A phenylalanine on a strand, with other nonpolar side chains nearby, marks the site considered here on the bacterial large ribosomal subunit protein bL21. Facing it is a helical minibinder of 75 residues. All structures and binding outcomes described here are computed, not measured.

Target sequence: MFAVIKTGGKQYTVKEGDIFNVEKLEVEVGATHKFEEVLFISGDKQTAGSPFVKGASIDVEVLEHGKADRVYIFKKKRRKDYRKRQGHRQMFTKVKVVKING

Starting binder sequence: EDLMDEFVEMFEKVRFRLDPEEMGIVSRFFSLMLKLQDEDLSDEERRRLEREARETMEEFKRRLKERGLYELLHQ

This is the structural model for those sequences.
């Protein structure tokens, strides 16, 4: 059984027990969060949302919050002063799928 | 690799018209995407799964054409 969700402008295929990073959530570590924008669920039967599967949701546990270190994507020939202070680290929330409801 | 984005874009346009066979194809595609998220894949396994996913997407497109739904992708 798996589900496809949309959150933070991205789509994720997930199953129970999966751990993945999403755009930062305003939820404390150890708390549960519910994703309700479910595009598709597959188990014994397949259900597609229109636009989202009604009554479906994904319960996740927040494991940590963090800022991803920027992978060096500039060729270092770029001016470092052009980027000024460090403000380009993306914030993320790591979650674990506890239950797929639907 | 934009397979997921391309497929989701198509899926969102036709999802309310899919029959059970087409829903099976959709499920197969997303299942392949789930397998591709495994960090322990060898390069060969990854390439094989990507090929299967691409083939599954083409099967989905072909099915839509057979049913006259392909035009919905271009609206």
């Amino acid at each position: 059984m798996f589900a496809v969700i949309k959150t933070g402008g991205k789509q994720y295929t997930v199953k129970e027990g999966d751990i993945f990073n999403v755009e930062k959530l305003e939820v404390e570590v150890g708390a549960t969060h519910k994703f309700e924008e479910v595009l598709f669920i597959s188990g014994d039967k397949q259900t597609a949302g229109s636009p989202f599967v009604k009554g479906a949701s994904i319960d996740v546990e927040v494991l940590e919050h963090g800022k991803a270190d920027r992978v060096y994507i500039f060729k270092k020939k770029r001016r470092k002063d052009y980027r000024k202070r460090q403000g380009h680290r993306q914030m993320f929330t790591k979650v674990k799928v506890v239950k797929i409801n639907g | 690799e934009d397979l997921m984005d391309e497929f989701v874009e198509m899926f969102e346009k036709v999802r309310f018209r899919l029959d059970p066979e087409e829903m099976g194809i959709v499920s197969r595609f997303f299942s392949l995407m789930l397998k591709l998220q495994d960090e322990d894949l060898s390069d060969e396994e990854r390439r094989r799964l990507e090929r299967e996913a691409r083939e599954t997407m083409e099967e989905f497109k072909r099915r839509l054409k057979e049913r006259g739904l392909y035009e919905l992708l271009h609206q």

The binder lays its first two helices across the target's strands, covering that phenylalanine, Phe40. Each variant is made from the working design, the best so far, and compared with it.

The first variant has histidine in place of the binder's Phe16, which grazes target Ser50, and aspartate in place of Met33, which grazes target Thr13. The pair is expected to raise affinity, and both mutations enter the working design. His16 remains peripheral, while Asp33 hydrogen bonds to Thr13. A carboxylate is a good partner for threonine and may explain the gain, though neither mutation is tested alone.

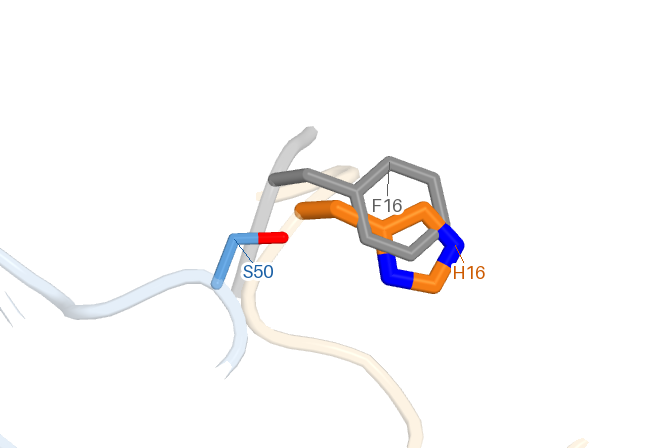
Histidine in place of Phe16 near target Ser50, with the old side chain gray, the new one orange and target residues blue. Only one of the repeated predictions is pictured each time, with dashes for its possible hydrogen bonds; the text follows the consensus of the predictions, so the two can differ.

Next comes lysine in place of Gln37, a binder residue that hydrogen bonds to the backbone of target Thr13. The predicted effect on binding is neutral, and glutamine stays. Lysine only brushes Thr13, so the lost bond appears to contribute little.

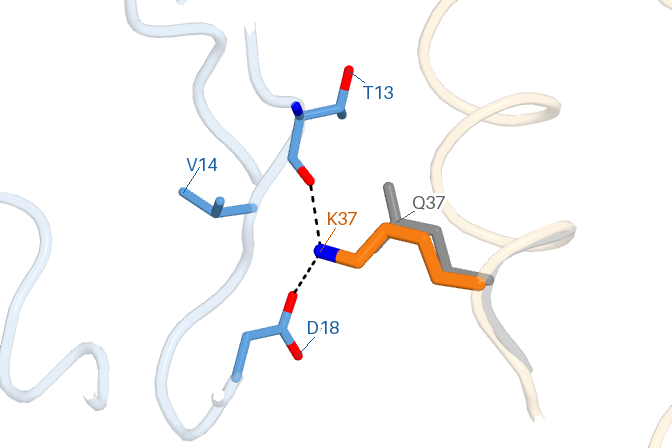
Lysine in place of Gln37, with target Thr13, Val14 and Asp18.

On the second helix, Met23 rests against the target's Phe40, Gln46, Thr47 and Ala48, and Leu34 against its Phe2, Thr13, Val14 and Lys15. With glutamine in place of Met23 and methionine in place of Leu34, modelled binding is diminished. Gln23 keeps only Gln46, and Met34 only Thr13. Either a polar amide near Phe40 or a poorer fit against Phe2 could be responsible.

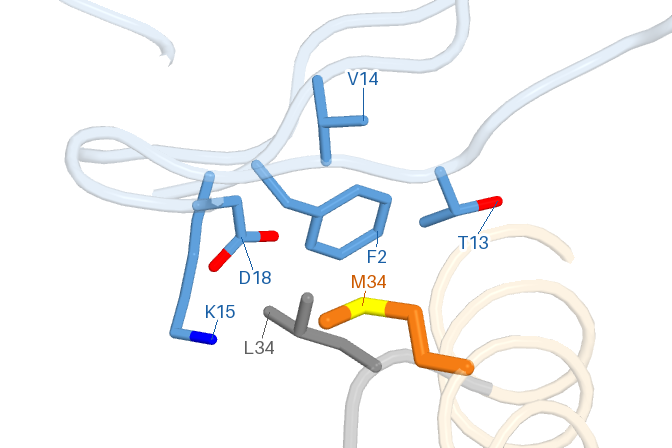
Methionine in place of Leu34, with target Phe2, Thr13, Val14, Lys15 and Asp18.

The binder's Glu12 forms a salt bridge with target Lys6. Per the model, tyrosine in place of Glu12, together with serine in place of Asp33, the partner of target Thr13, probably lowers affinity. The tyrosine lies against target Leu39, the short serine hardly reaches Thr13, and binder Arg15 loses a hydrogen bond to the backbone of target Pro51. The new ring contact apparently cannot offset these combined changes.

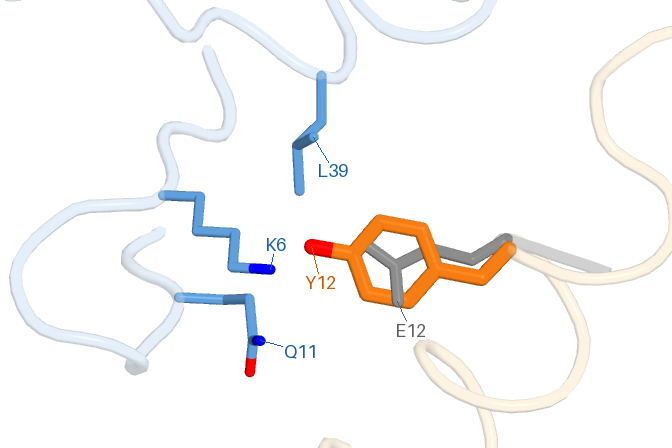
Tyrosine in place of Glu12, with target Lys6, Gln11 and Leu39.

Two binder rings meet target Phe40: Phe11 also contacts the target's Leu39 and Ala48, and Phe30 its Phe2 and Val4. The variant with tyrosine in place of each is predicted to be a weaker binder than the working design. Most packing survives, and hydrogen bonds form from Tyr11 to the Leu39 backbone and from Glu12 to target Gln11. The contacts do not explain the decline, though burying a hydroxyl among nonpolar groups can be costly.

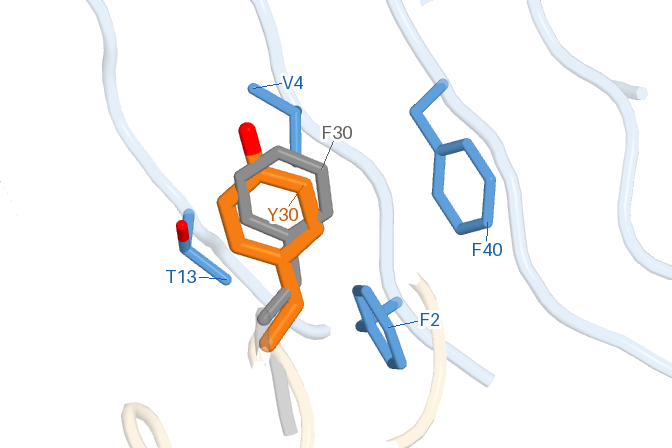
Tyrosine in place of Phe30, with target Phe2, Val4, Thr13 and Phe40.

The binder's Arg15 lies along target Gly49 and Pro51 and hydrogen bonds to their backbone. Glutamine in place of Arg15, with isoleucine in place of Leu34 beside target Phe2, is expected to leave affinity intact, and neither is kept. Glutamine reproduces the arginine's contacts, suggesting that the charge is unnecessary. Isoleucine gives up target Val14 but still holds Phe2, Thr13 and Lys15.

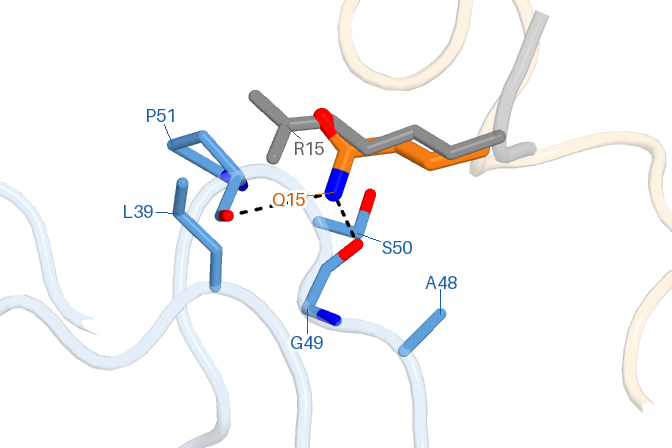
Glutamine in place of Arg15, with target Leu39, Ala48, Gly49, Ser50 and Pro51.

Another variant has tryptophan in place of Glu12, the partner of target Lys6, and methionine in place of Leu34, the neighbor of target Phe2. The computed effect is unfavorable for binding. Tryptophan trades the salt bridge for contact with target Leu39 and Pro51, and methionine again leaves Phe2 and Val14. The binder's Arg15 and Gln37 also lose their bonds to Pro51 and Thr13. The large ring may crowd the site, but the methionine could equally be at fault.

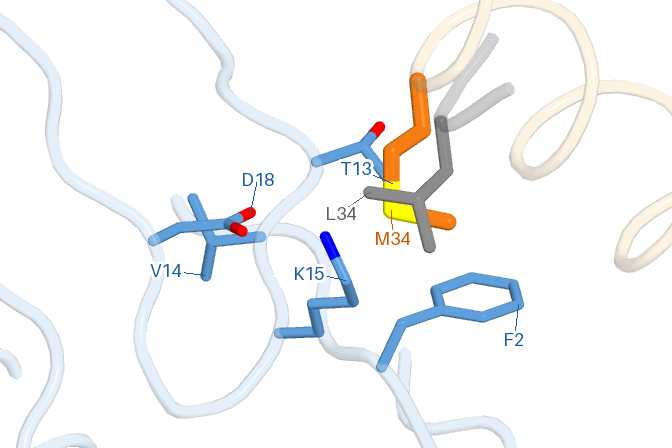
Methionine in place of Leu34, with target Phe2, Thr13, Val14, Lys15 and Asp18.

With aspartate in place of Phe11, which covers target Leu39, Phe40 and Ala48, and alanine in place of His16, which skims target Ser50, predicted binding is diminished. Asp11 makes no lasting contact, while Ala16 still skims Ser50. The binder shifts: its Phe7 meets Leu39 and Phe40 and its Met4 meets target Val4, while Glu12 loses its salt bridge and Arg15 leaves Pro51. Exchanging a ring for a charge on a nonpolar patch is the likelier cause.

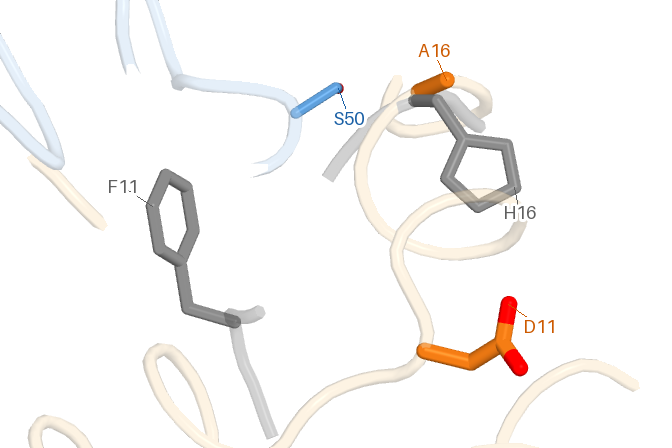
Aspartate in place of Phe11 and alanine in place of His16, with the old binder laid onto the new pose and target Ser50 drawn.

The binder's Ser27 sits against target Phe40 and Gln46 and hydrogen bonds to target Ser42. Per the model, proline in place of Ser27, with methionine in place of Phe30 over the target's Phe2, Val4 and Phe40, lowers affinity sharply. No reliable bound arrangement emerges. Proline lacks the hydroxyl and tends to distort a helix, while methionine lacks the flat ring, so either could unseat the binder.

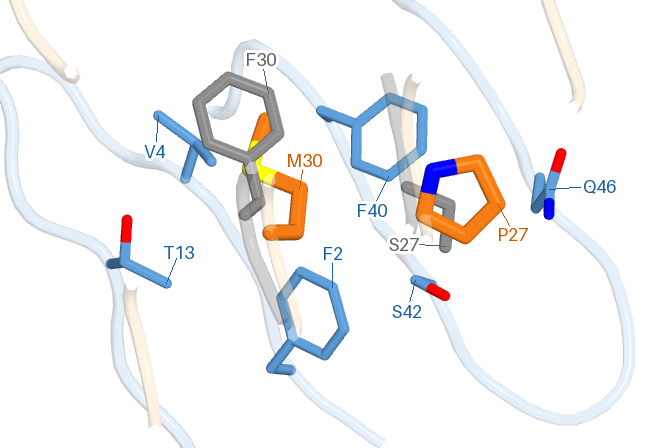
Methionine in place of Phe30 and proline in place of Ser27, with target Phe2, Val4, Thr13, Phe40, Ser42 and Gln46.

Lysine in place of Arg15, which binds the target's Gly49 and Pro51, is then paired with valine in place of Phe30, which spans its Phe2, Val4 and Phe40. This variant is predicted to be a far weaker binder than the working design, and its placement is too uncertain to read contacts from. Valine is probably too small for that patch, though the lysine may contribute.

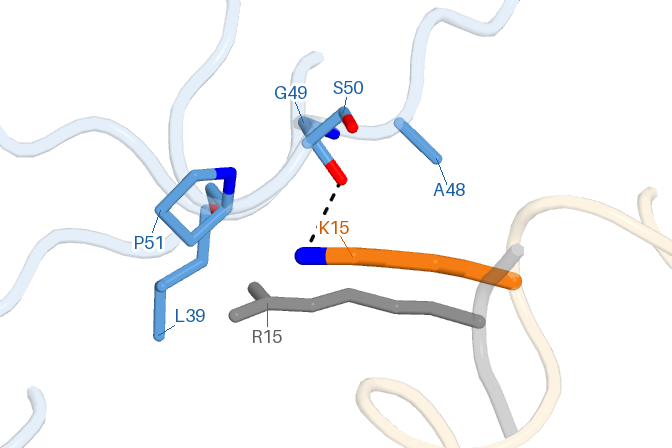
Lysine in place of Arg15, with target Leu39, Ala48, Gly49, Ser50 and Pro51.

Asparagine in place of Glu12, the partner of target Lys6, is tried alone. It is expected to leave affinity about the same, and glutamate stays. Asn12 merely brushes target Leu39. The salt bridge thus seems dispensable, so the declines with aromatic residues here more likely reflect their bulk or the accompanying mutations.

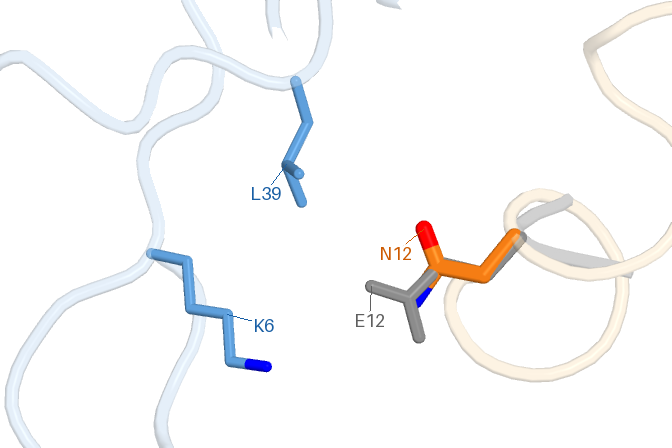
Asparagine in place of Glu12, with target Lys6 and Leu39.

Alanine in place of Arg15 removes the side chain that bonds to target Gly49 and Pro51. The predicted effect is strongly favorable for binding, and this becomes the working design. Ala15 only lightly touches target Ala48 and Gly49, while binder Glu12 now rests against target Leu39. The contacts hardly account for so large a gain. Perhaps a small, helix-favoring residue lets the helix settle without the cost of immobilizing a long polar side chain.

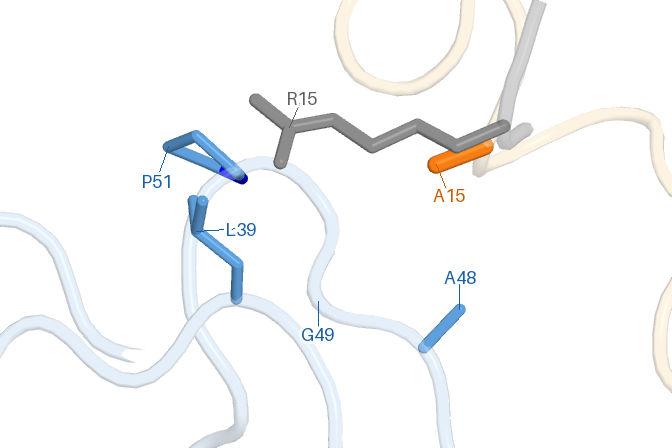
Alanine in place of Arg15, with target Leu39, Ala48, Gly49 and Pro51.

The next variant has leucine in place of Met23, which lies on target Phe40 and Gln46 through Ala48, and alanine in place of Leu73, which is off the interface on the fourth helix. Modelled binding is enhanced, and both are carried forward. Leu23 only grazes Phe40, Gln46 and Ala48, and Ala73 makes no steady contact. Added packing is therefore not the explanation, and the benefit may lie within the binder's own fold.

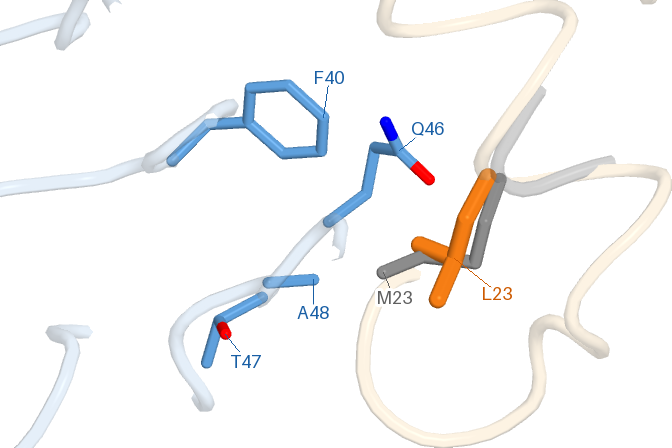
Leucine in place of Met23, with target Phe40, Gln46, Thr47 and Ala48.

Arginine in place of Glu21, which has no lasting target contact, is combined with lysine in place of Gln37, the partner of target Thr13. Per the model, this probably does not alter affinity, and the working design stands. Arg21 stays clear of the target, and this time Lys37 keeps the backbone hydrogen bond. With or without that bond, lysine appears interchangeable with glutamine.

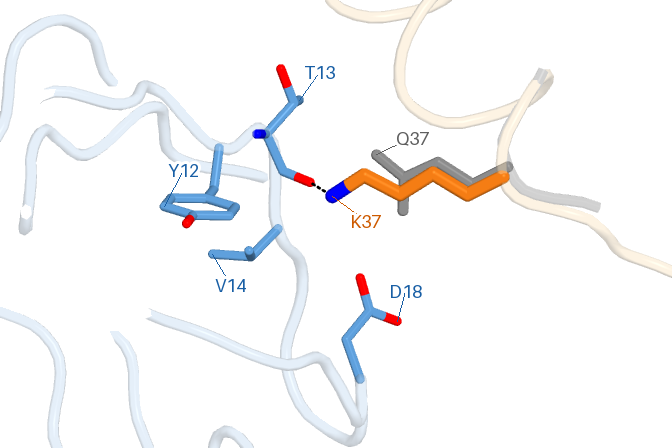
Lysine in place of Gln37, with target Tyr12, Thr13, Val14 and Asp18.

Lysine in place of Pro20 and arginine in place of Glu21 change two binder residues that do not engage the target. The variant is predicted to bind no differently from the working design and is set aside. Neither new side chain finds a partner, which probably explains the indifference to charge.

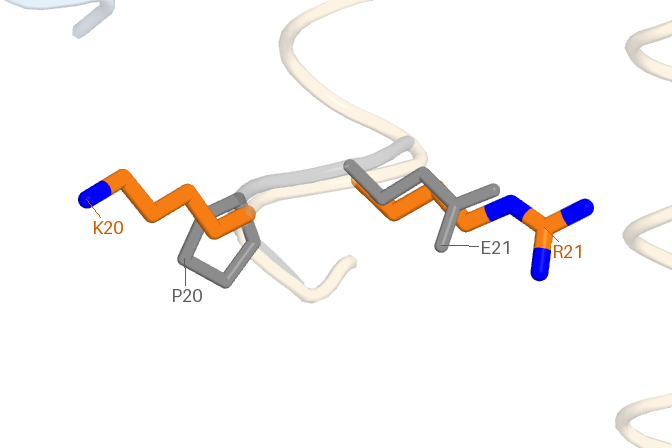
Lysine in place of Pro20 and arginine in place of Glu21, with no target residue close enough to draw.

Isoleucine in place of Leu23, which grazes target Phe40, Gln46 and Ala48, is paired with isoleucine in place of Asp33, which bonds to target Thr13. The pair is expected to lower affinity greatly. Ile23 sits more firmly on Phe40 and Gln46, but Ile33 loses the hydrogen bond and scarcely meets Thr13. That loss echoes the serine variant, although two β-branched residues may also strain the helix.

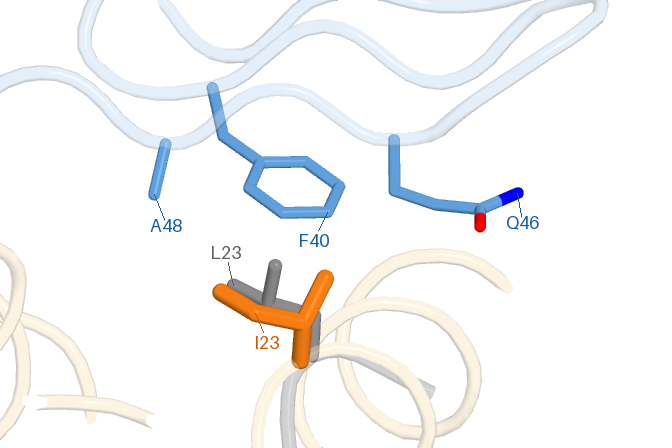
Isoleucine in place of Leu23, with target Phe40, Gln46 and Ala48.

The best design overall carries His16, Asp33, Ala15, Leu23 and Ala73. It is predicted to bind far better than the starting design, and its interface is modelled with confidence.

Final binder sequence: EDLMDEFVEMFEKVAHRLDPEELGIVSRFFSLDLKLQDEDLSDEERRRLEREARETMEEFKRRLKERGLYELAHQ

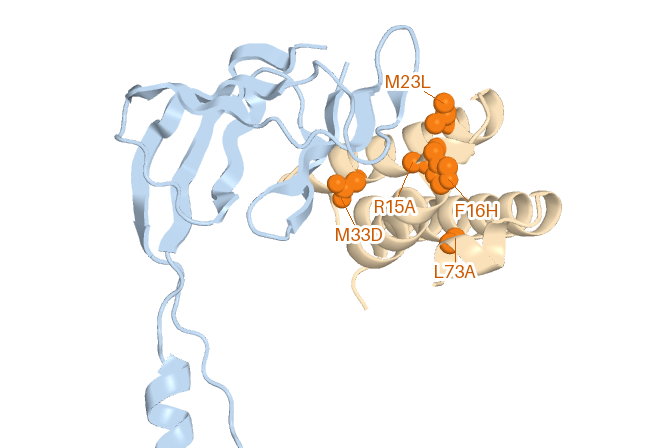
The final complex, with the target pale blue, the binder pale orange and side chains that differ from the start as orange spheres.

The predictions favor a binder that covers the target's Phe2, Val4, Leu39 and Phe40 with phenylalanines at positions 11 and 30, supported by Val26 and a branched aliphatic residue at 34. Around this core, the binder's Ser27 bonds to target Ser42 and its Asp33 to target Thr13, while its Met4 and Val8 rest on target Gln11. The clearest single preference is for alanine over arginine at binder position 15, and leucine is the favored residue at 23, on the evidence of a paired change. The polar contacts from binder positions 12 and 37 seem optional, and positions 20 and 21 tolerate positive charge.

The predictions disfavor replacing either central phenylalanine, or introducing a large ring at 12, proline at 27, methionine at 34, or serine or isoleucine at 33. Each of these cautions comes from paired mutations, so the individual blame remains an inference.